# Antibody Fv replacements against a WYL domain-containing protein

The target was a WYL domain-containing protein from Hyphomicrobiales.

Target sequence: MRQLYGTRGFLAWLDERARGQEPSSIDSDTTPLEQIDDLFYRYVAGRTLTHRREFRCVKVEKNPVWEFKTPDVRIFGWFPMKDCFVAVYGDSADRVKDHDLYRGYRLEVRRIRREMGVEESLYGEGSVPNDVLSP

Starting Fv, numbered sequentially along each chain: VH: QVQLVQSGAEVKKPGASVKVSCKASGYPFLKYPMHWVRQAPGQGLEWMGRIRPIFGYAKYAPRLQDRVTMTRDTSTSTVYMELSSLRSEDTAVYYCARLDYNRSLDYWGQGTTVTVSS VL: DVVMTQSPLSLPVTLGQPASISCKSSQSLQTKRGNNYLHWFQQRPGQSPRRLIYKASNRASGVPDRFSGSGSGTDFTLKISRVEAEDVGVYYCMQSYSTLETFGQGTRLEIK

Every structure and binding effect described here was predicted by computation, not measured.

## The heavy-chain loops and their neighbours

The first design carried heavy p.Ile54Met/p.Tyr57Ile. Heavy Ile54 had rested against target Leu4, Phe40 and Val44, and heavy Tyr57 against target Leu11 and Asp15. It ranked far worse than the start. In a shifted pose, the methionine met target Phe40 and Tyr41, the isoleucine met target Leu14 and Asp15, and heavy Arg50 lost its salt bridge to target Asp15. Shape probably mattered here as well as hydrophobicity.

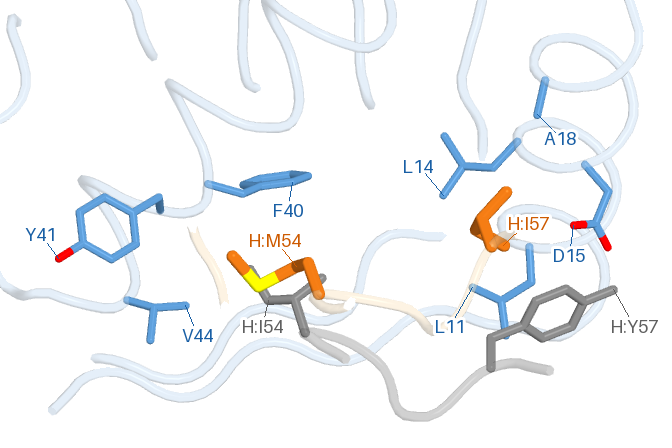
Heavy p.Ile54Met/p.Tyr57Ile, with old side chains gray, new ones orange and target residues, including Leu11, Asp15 and Phe40, blue. Here and below, any dashes link polar atoms that lie close in one sampled model; the text follows the consensus of the predictions, so the two can differ.

Heavy p.Phe55Gln/light p.Tyr37Arg replaced a phenylalanine nestled among target Leu4, Tyr5, Phe10, Leu11, Leu14 and Phe40, and a tyrosine grazing target Glu22. The pair was predicted to destabilize the complex greatly. No reliable pose emerged, although a polar amide would be expected to suit that hydrophobic pocket poorly.

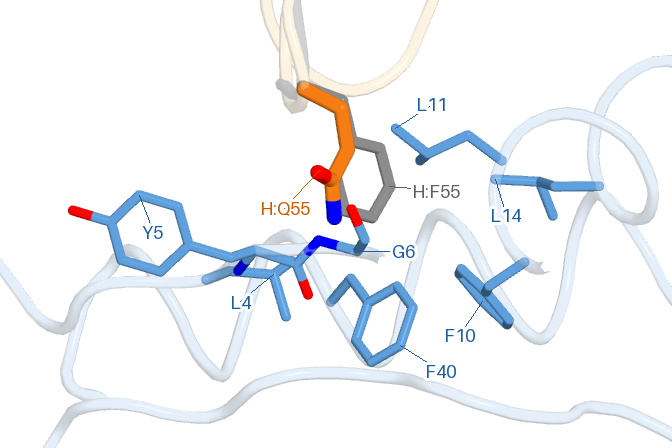
Heavy p.Phe55Gln, laid onto the earlier pose, with target Leu4, Phe10, Leu11 and Phe40.

In heavy p.Arg52Phe/p.Asn102Gln, the arginine had touched target Leu33 and paired with target Asp37, while the asparagine had no consistent partner. This design ranked far worse. Its placement was too uncertain for contacts to explain why.

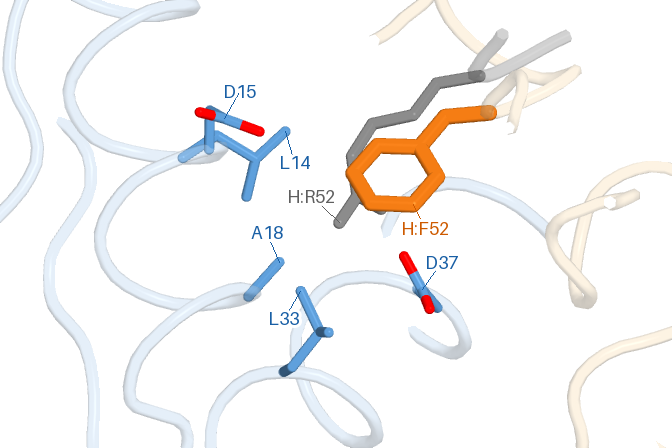
Heavy p.Arg52Phe with target Asp15, Leu33 and Asp37.

Next came heavy p.Tyr101Ile/light p.Arg33Tyr. Heavy Tyr101 had lain against target Glu34 and hydrogen-bonded to target Asp37; light Arg33 had contacted target Glu22 and bonded to the target Pro23 backbone. A large destabilization was predicted, leaving the start as the running best. The pose was unresolved, but isoleucine's lack of a hydroxyl may have contributed.

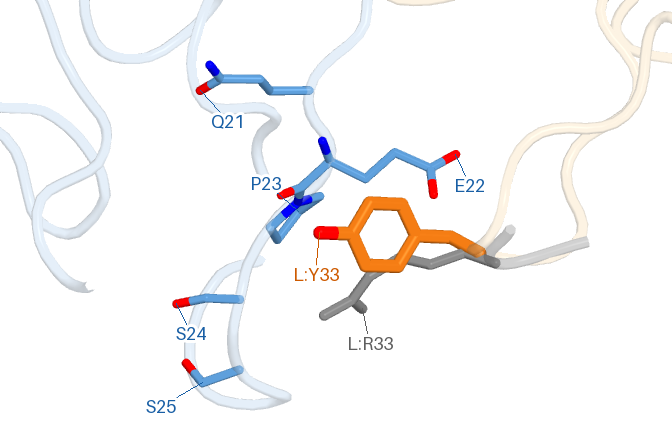
Light p.Arg33Tyr, overlaid on the earlier pose, with target Glu22, Pro23 and Ser24.

## Around the target helices

Heavy p.Pro28Ile/p.Leu99Glu changed a proline touching target Tyr41 and a leucine that scarcely reached target Arg19. The design ranked better and became the running best. Heavy Ile28 kept the tyrosine contact, while heavy Glu99 formed a salt bridge with target Arg19. Elsewhere, heavy Arg52 lost its bridge to target Asp37, and heavy Arg103 gained contact with target Gly20. An acid plausibly suited this arginine-crowded region, though neither replacement was tested alone.

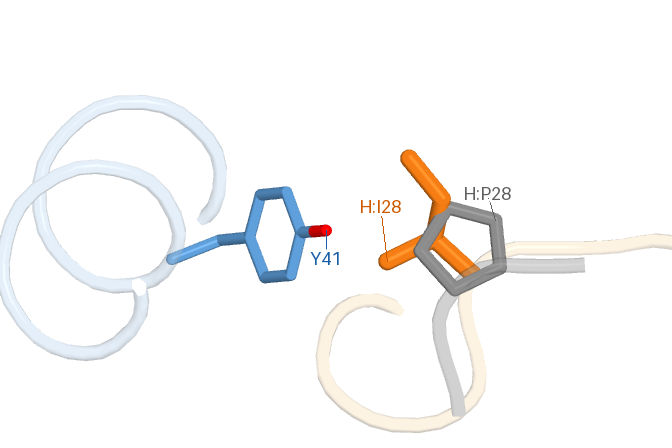
Heavy p.Pro28Ile with target Tyr41.

Before heavy p.Leu30Phe/light p.Tyr37Phe, the leucine leaned on target Tyr41 and the tyrosine hydrogen-bonded to target Glu22. The result ranked far worse than the running best. Heavy Phe30 spread over target Phe40, Tyr41 and Val44, but heavy Ile54 lost that valine, and light positions 31 and 37 lost their hydrogen bonds to target Glu22. Crowding, lost polar contacts or both could have been responsible.

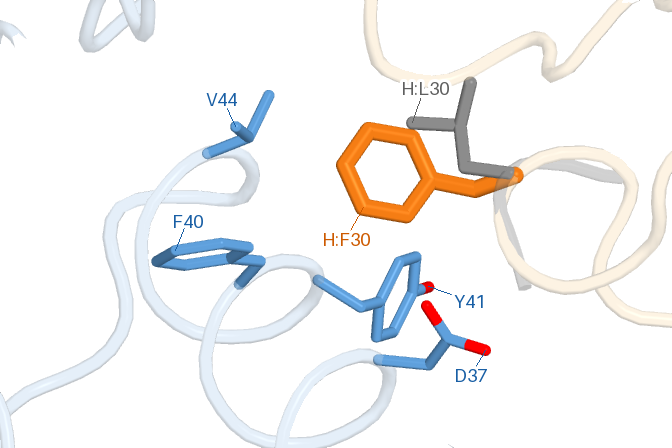
Heavy p.Leu30Phe with target Phe40, Tyr41 and Val44.

Heavy p.Arg52Ser/p.Tyr57Phe altered an arginine now paired with target Asp15, near target Arg19 and Leu33, and a tyrosine lying on target Leu11 and Asp15. Together they were predicted to destabilize the complex severely. Without a dependable pose, shortening the arginine and removing the hydroxyl both remained possible causes.

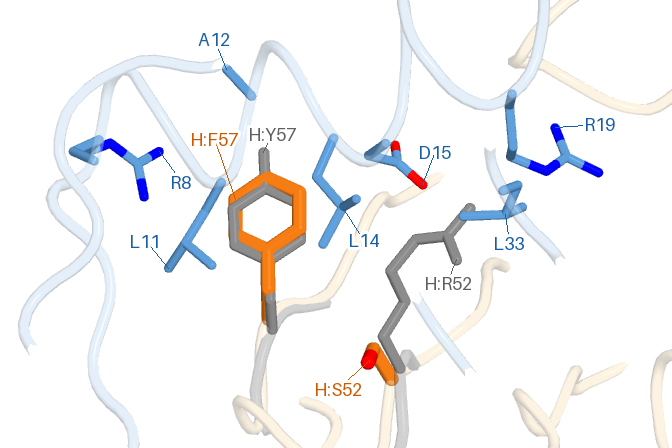
Heavy p.Arg52Ser/p.Tyr57Phe with target Leu11, Asp15, Arg19 and Leu33.

The next design was heavy p.Lys31Tyr/p.Arg50Gln. The lysine had bridged to target Asp38 beside target Asp37 and Tyr41, and the arginine to target Asp15 beside target Arg19. It ranked far worse and could not be placed with confidence. Removing positive partners of the target's acids was a plausible cause.

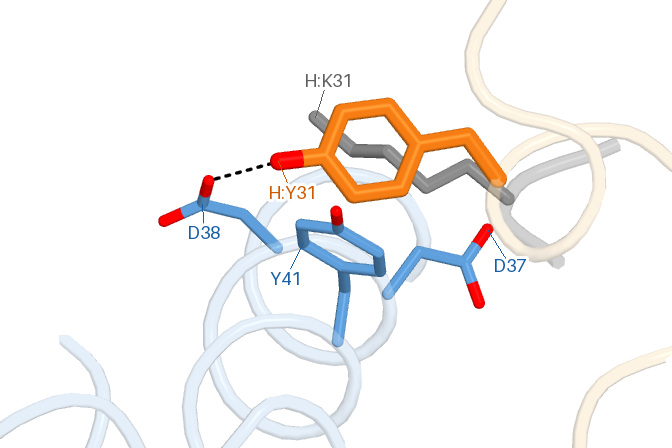
Heavy p.Lys31Tyr with target Asp37, Asp38 and Tyr41.

## The light-chain loops and the hydrophobic pocket

Light p.Asn35Lys/p.Glu101Leu exchanged an asparagine hydrogen-bonded to target Glu22 and a glutamate paired with target Arg19. This combination ranked worse. Each new side chain only brushed the former partner, suggesting that opposite charge alone did not give lysine a useful geometry and that leucine could not stand in for an acid.

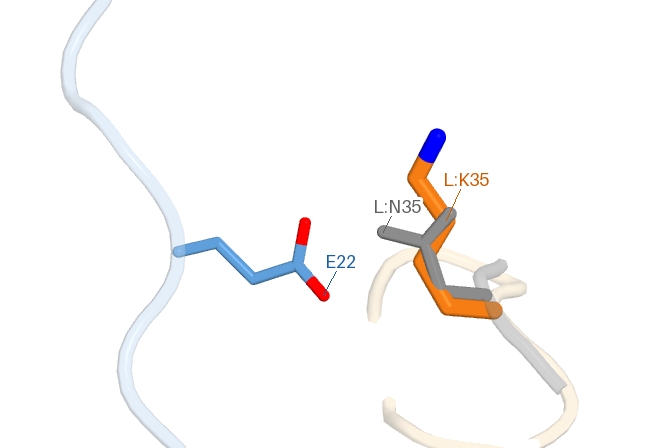
Light p.Asn35Lys with target Glu22.

In light p.Thr31Val/p.Arg33Thr, the original threonine had hydrogen-bonded to target Glu22, while the arginine had bridged to that acid and bonded to the target Pro23 backbone. The ranking was essentially unchanged, and the running best was retained. Light Val31 made no lasting contact, and light Thr33 still lay against target Glu22. The lost polar bonds therefore appeared dispensable in this setting.

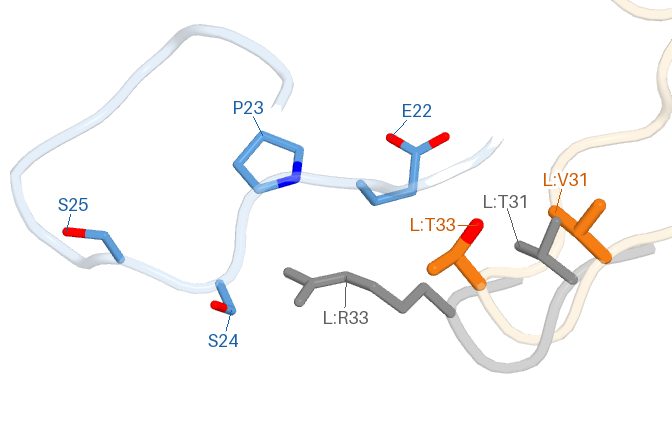
Light p.Thr31Val/p.Arg33Thr with target Glu22, Pro23 and Ser24.

Heavy p.Phe55Leu/light p.Arg33Gly replaced the ring in the hydrophobic pocket and the arginine at target Glu22 and Pro23. The pair was predicted to destabilize the complex. Leucine kept target Leu4, Tyr5 and Leu11 but lost target Phe10, Leu14 and Phe40, and heavy Ile54 lost target Leu4 and Val44. Glycine hardly reached target Glu22. An underfilled pocket was a likely cost, though the glycine may have added to it.

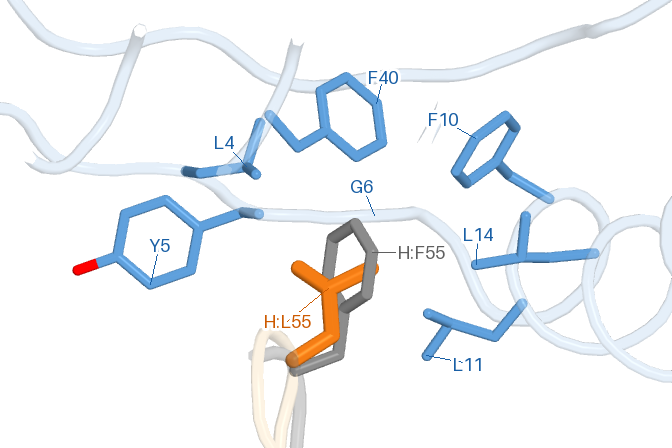
Heavy p.Phe55Leu with target Leu4, Phe10, Leu14 and Phe40.

## The charged centre and the adjoining loop

Heavy p.Arg50Asp/light p.Ser96Asp changed the arginine that paired with target Asp15 beside target Arg19, and a serine skimming that same target arginine. The design ranked far worse. Heavy Asp50 faced the like charge of target Asp15, and heavy Lys59 switched to that acid from target Glu16. Light Asp96 remained marginal. Turning an attraction into a repulsion probably hurt.

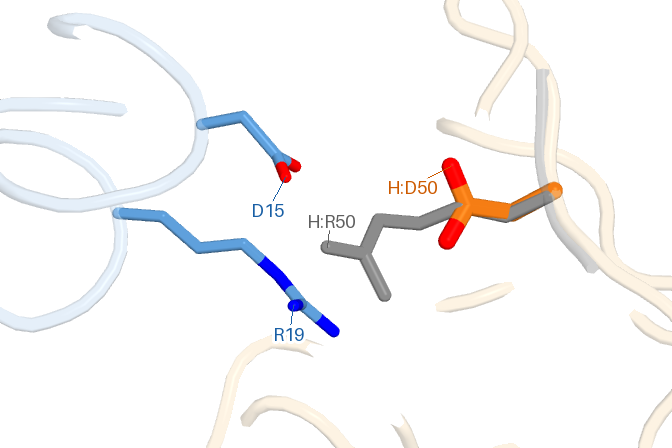
Heavy p.Arg50Asp with target Asp15 and Arg19.

In heavy p.Pro33Arg/light p.Thr31Ser, the proline had lacked any regular target contact, and the threonine had hydrogen-bonded to target Glu22. These replacements were predicted to stabilize the complex and were carried forward. Heavy Arg33 reached target Leu33 and formed a salt bridge with target Asp37, despite lying near target Arg19. Heavy Arg52 returned from target Asp15 to Asp37, and light Ser31 preserved the hydrogen bond. The added charge pair may have helped, but its share was not isolated.

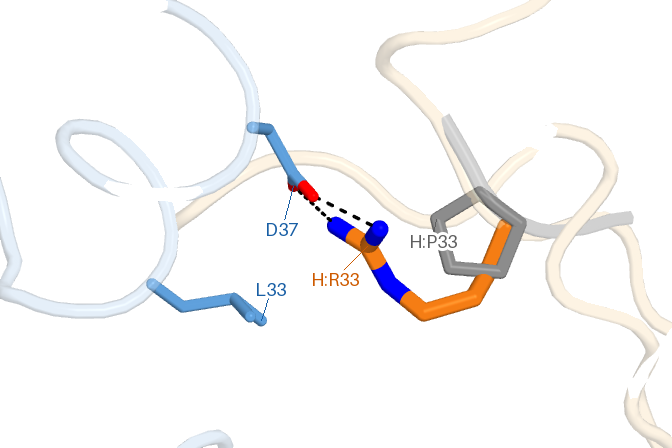
Heavy p.Pro33Arg with target Leu33 and Asp37.

Heavy p.Arg52Tyr/light p.Glu101Asp replaced an arginine touching target Leu14 and bridging to target Asp37, and a glutamate paired with target Arg19. Ranking better, it became the running best. Heavy Tyr52 lay against target Leu14 and hydrogen-bonded to target Asp15, while light Asp101 kept the salt bridge. With heavy Arg33 serving target Asp37, a neutral hydrogen-bonding ring may have eased the crowding of positive charge. The earlier phenylalanine had lacked both the hydroxyl and that neighbour, although accompanying replacements clouded the comparison.

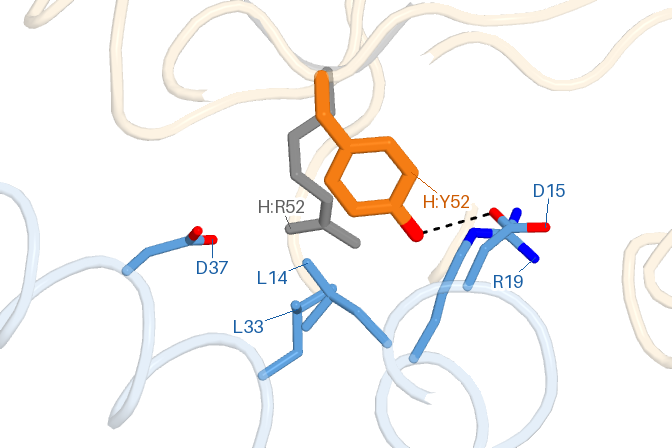
Heavy p.Arg52Tyr with target Leu14, Asp15 and Asp37.

Light p.Ser31Asp/p.Arg33Gly altered a serine hydrogen-bonded to target Glu22 and an arginine that touched the same acid and bonded to the backbone of target Pro23 and Ser24. It ranked worse. The aspartate only grazed target Gln21, and the glycine held no contact. Because similar bonds had been shed harmlessly before, an acid near target Glu22 or a more flexible loop seemed the likelier cause.

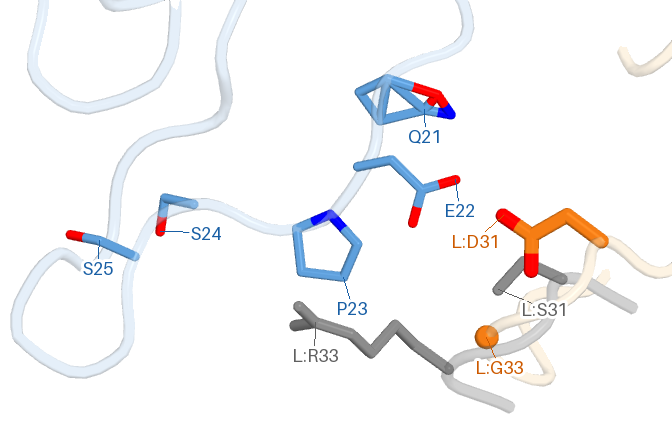
Light p.Ser31Asp/p.Arg33Gly with target Gln21, Glu22, Pro23 and Ser24.

## The whole interface

The overall best design combined heavy p.Pro28Ile/p.Pro33Arg/p.Arg52Tyr/p.Leu99Glu with light p.Thr31Ser/p.Glu101Asp. It ranked far better than the start, and its interface was modelled with confidence.

Final Fv: VH: QVQLVQSGAEVKKPGASVKVSCKASGYIFLKYRMHWVRQAPGQGLEWMGRIYPIFGYAKYAPRLQDRVTMTRDTSTSTVYMELSSLRSEDTAVYYCAREDYNRSLDYWGQGTTVTVSS VL: DVVMTQSPLSLPVTLGQPASISCKSSQSLQSKRGNNYLHWFQQRPGQSPRRLIYKASNRASGVPDRFSGSGSGTDFTLKISRVEAEDVGVYYCMQSYSTLDTFGQGTRLEIK

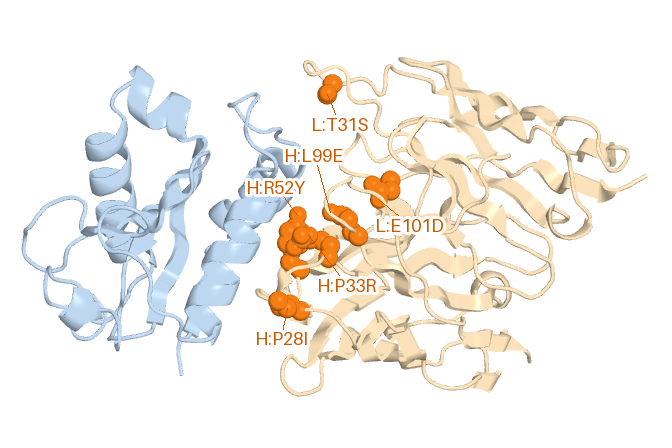
The final complex, with the target pale blue, the binder pale orange and side chains differing from the start as orange spheres.

The predictions, all from paired replacements, favored heavy Ile54 and a full aromatic ring at heavy 55 against the hydrophobic patch around target Leu4 and Phe40. Around it they favored matched charges: basic residues at heavy 31, 33 and 50 for target Asp38, Asp37 and Asp15, respectively, and acids at heavy 99 and light 101 for target Arg19. Tyrosines at heavy 52, 57 and 101 suited the target helices, and light Asn35 and Tyr37 supplied hydrogen bonds to target Glu22.

Light 31 and 33 were more tolerant, though designs with an acid at the former, or glycine or tyrosine at the latter, ranked worse. The predictions also argued against a smaller or polar residue at heavy 55, loss of the positive charge at heavy 50, and added bulk at heavy 30 combined with loss of the light Tyr37 hydroxyl.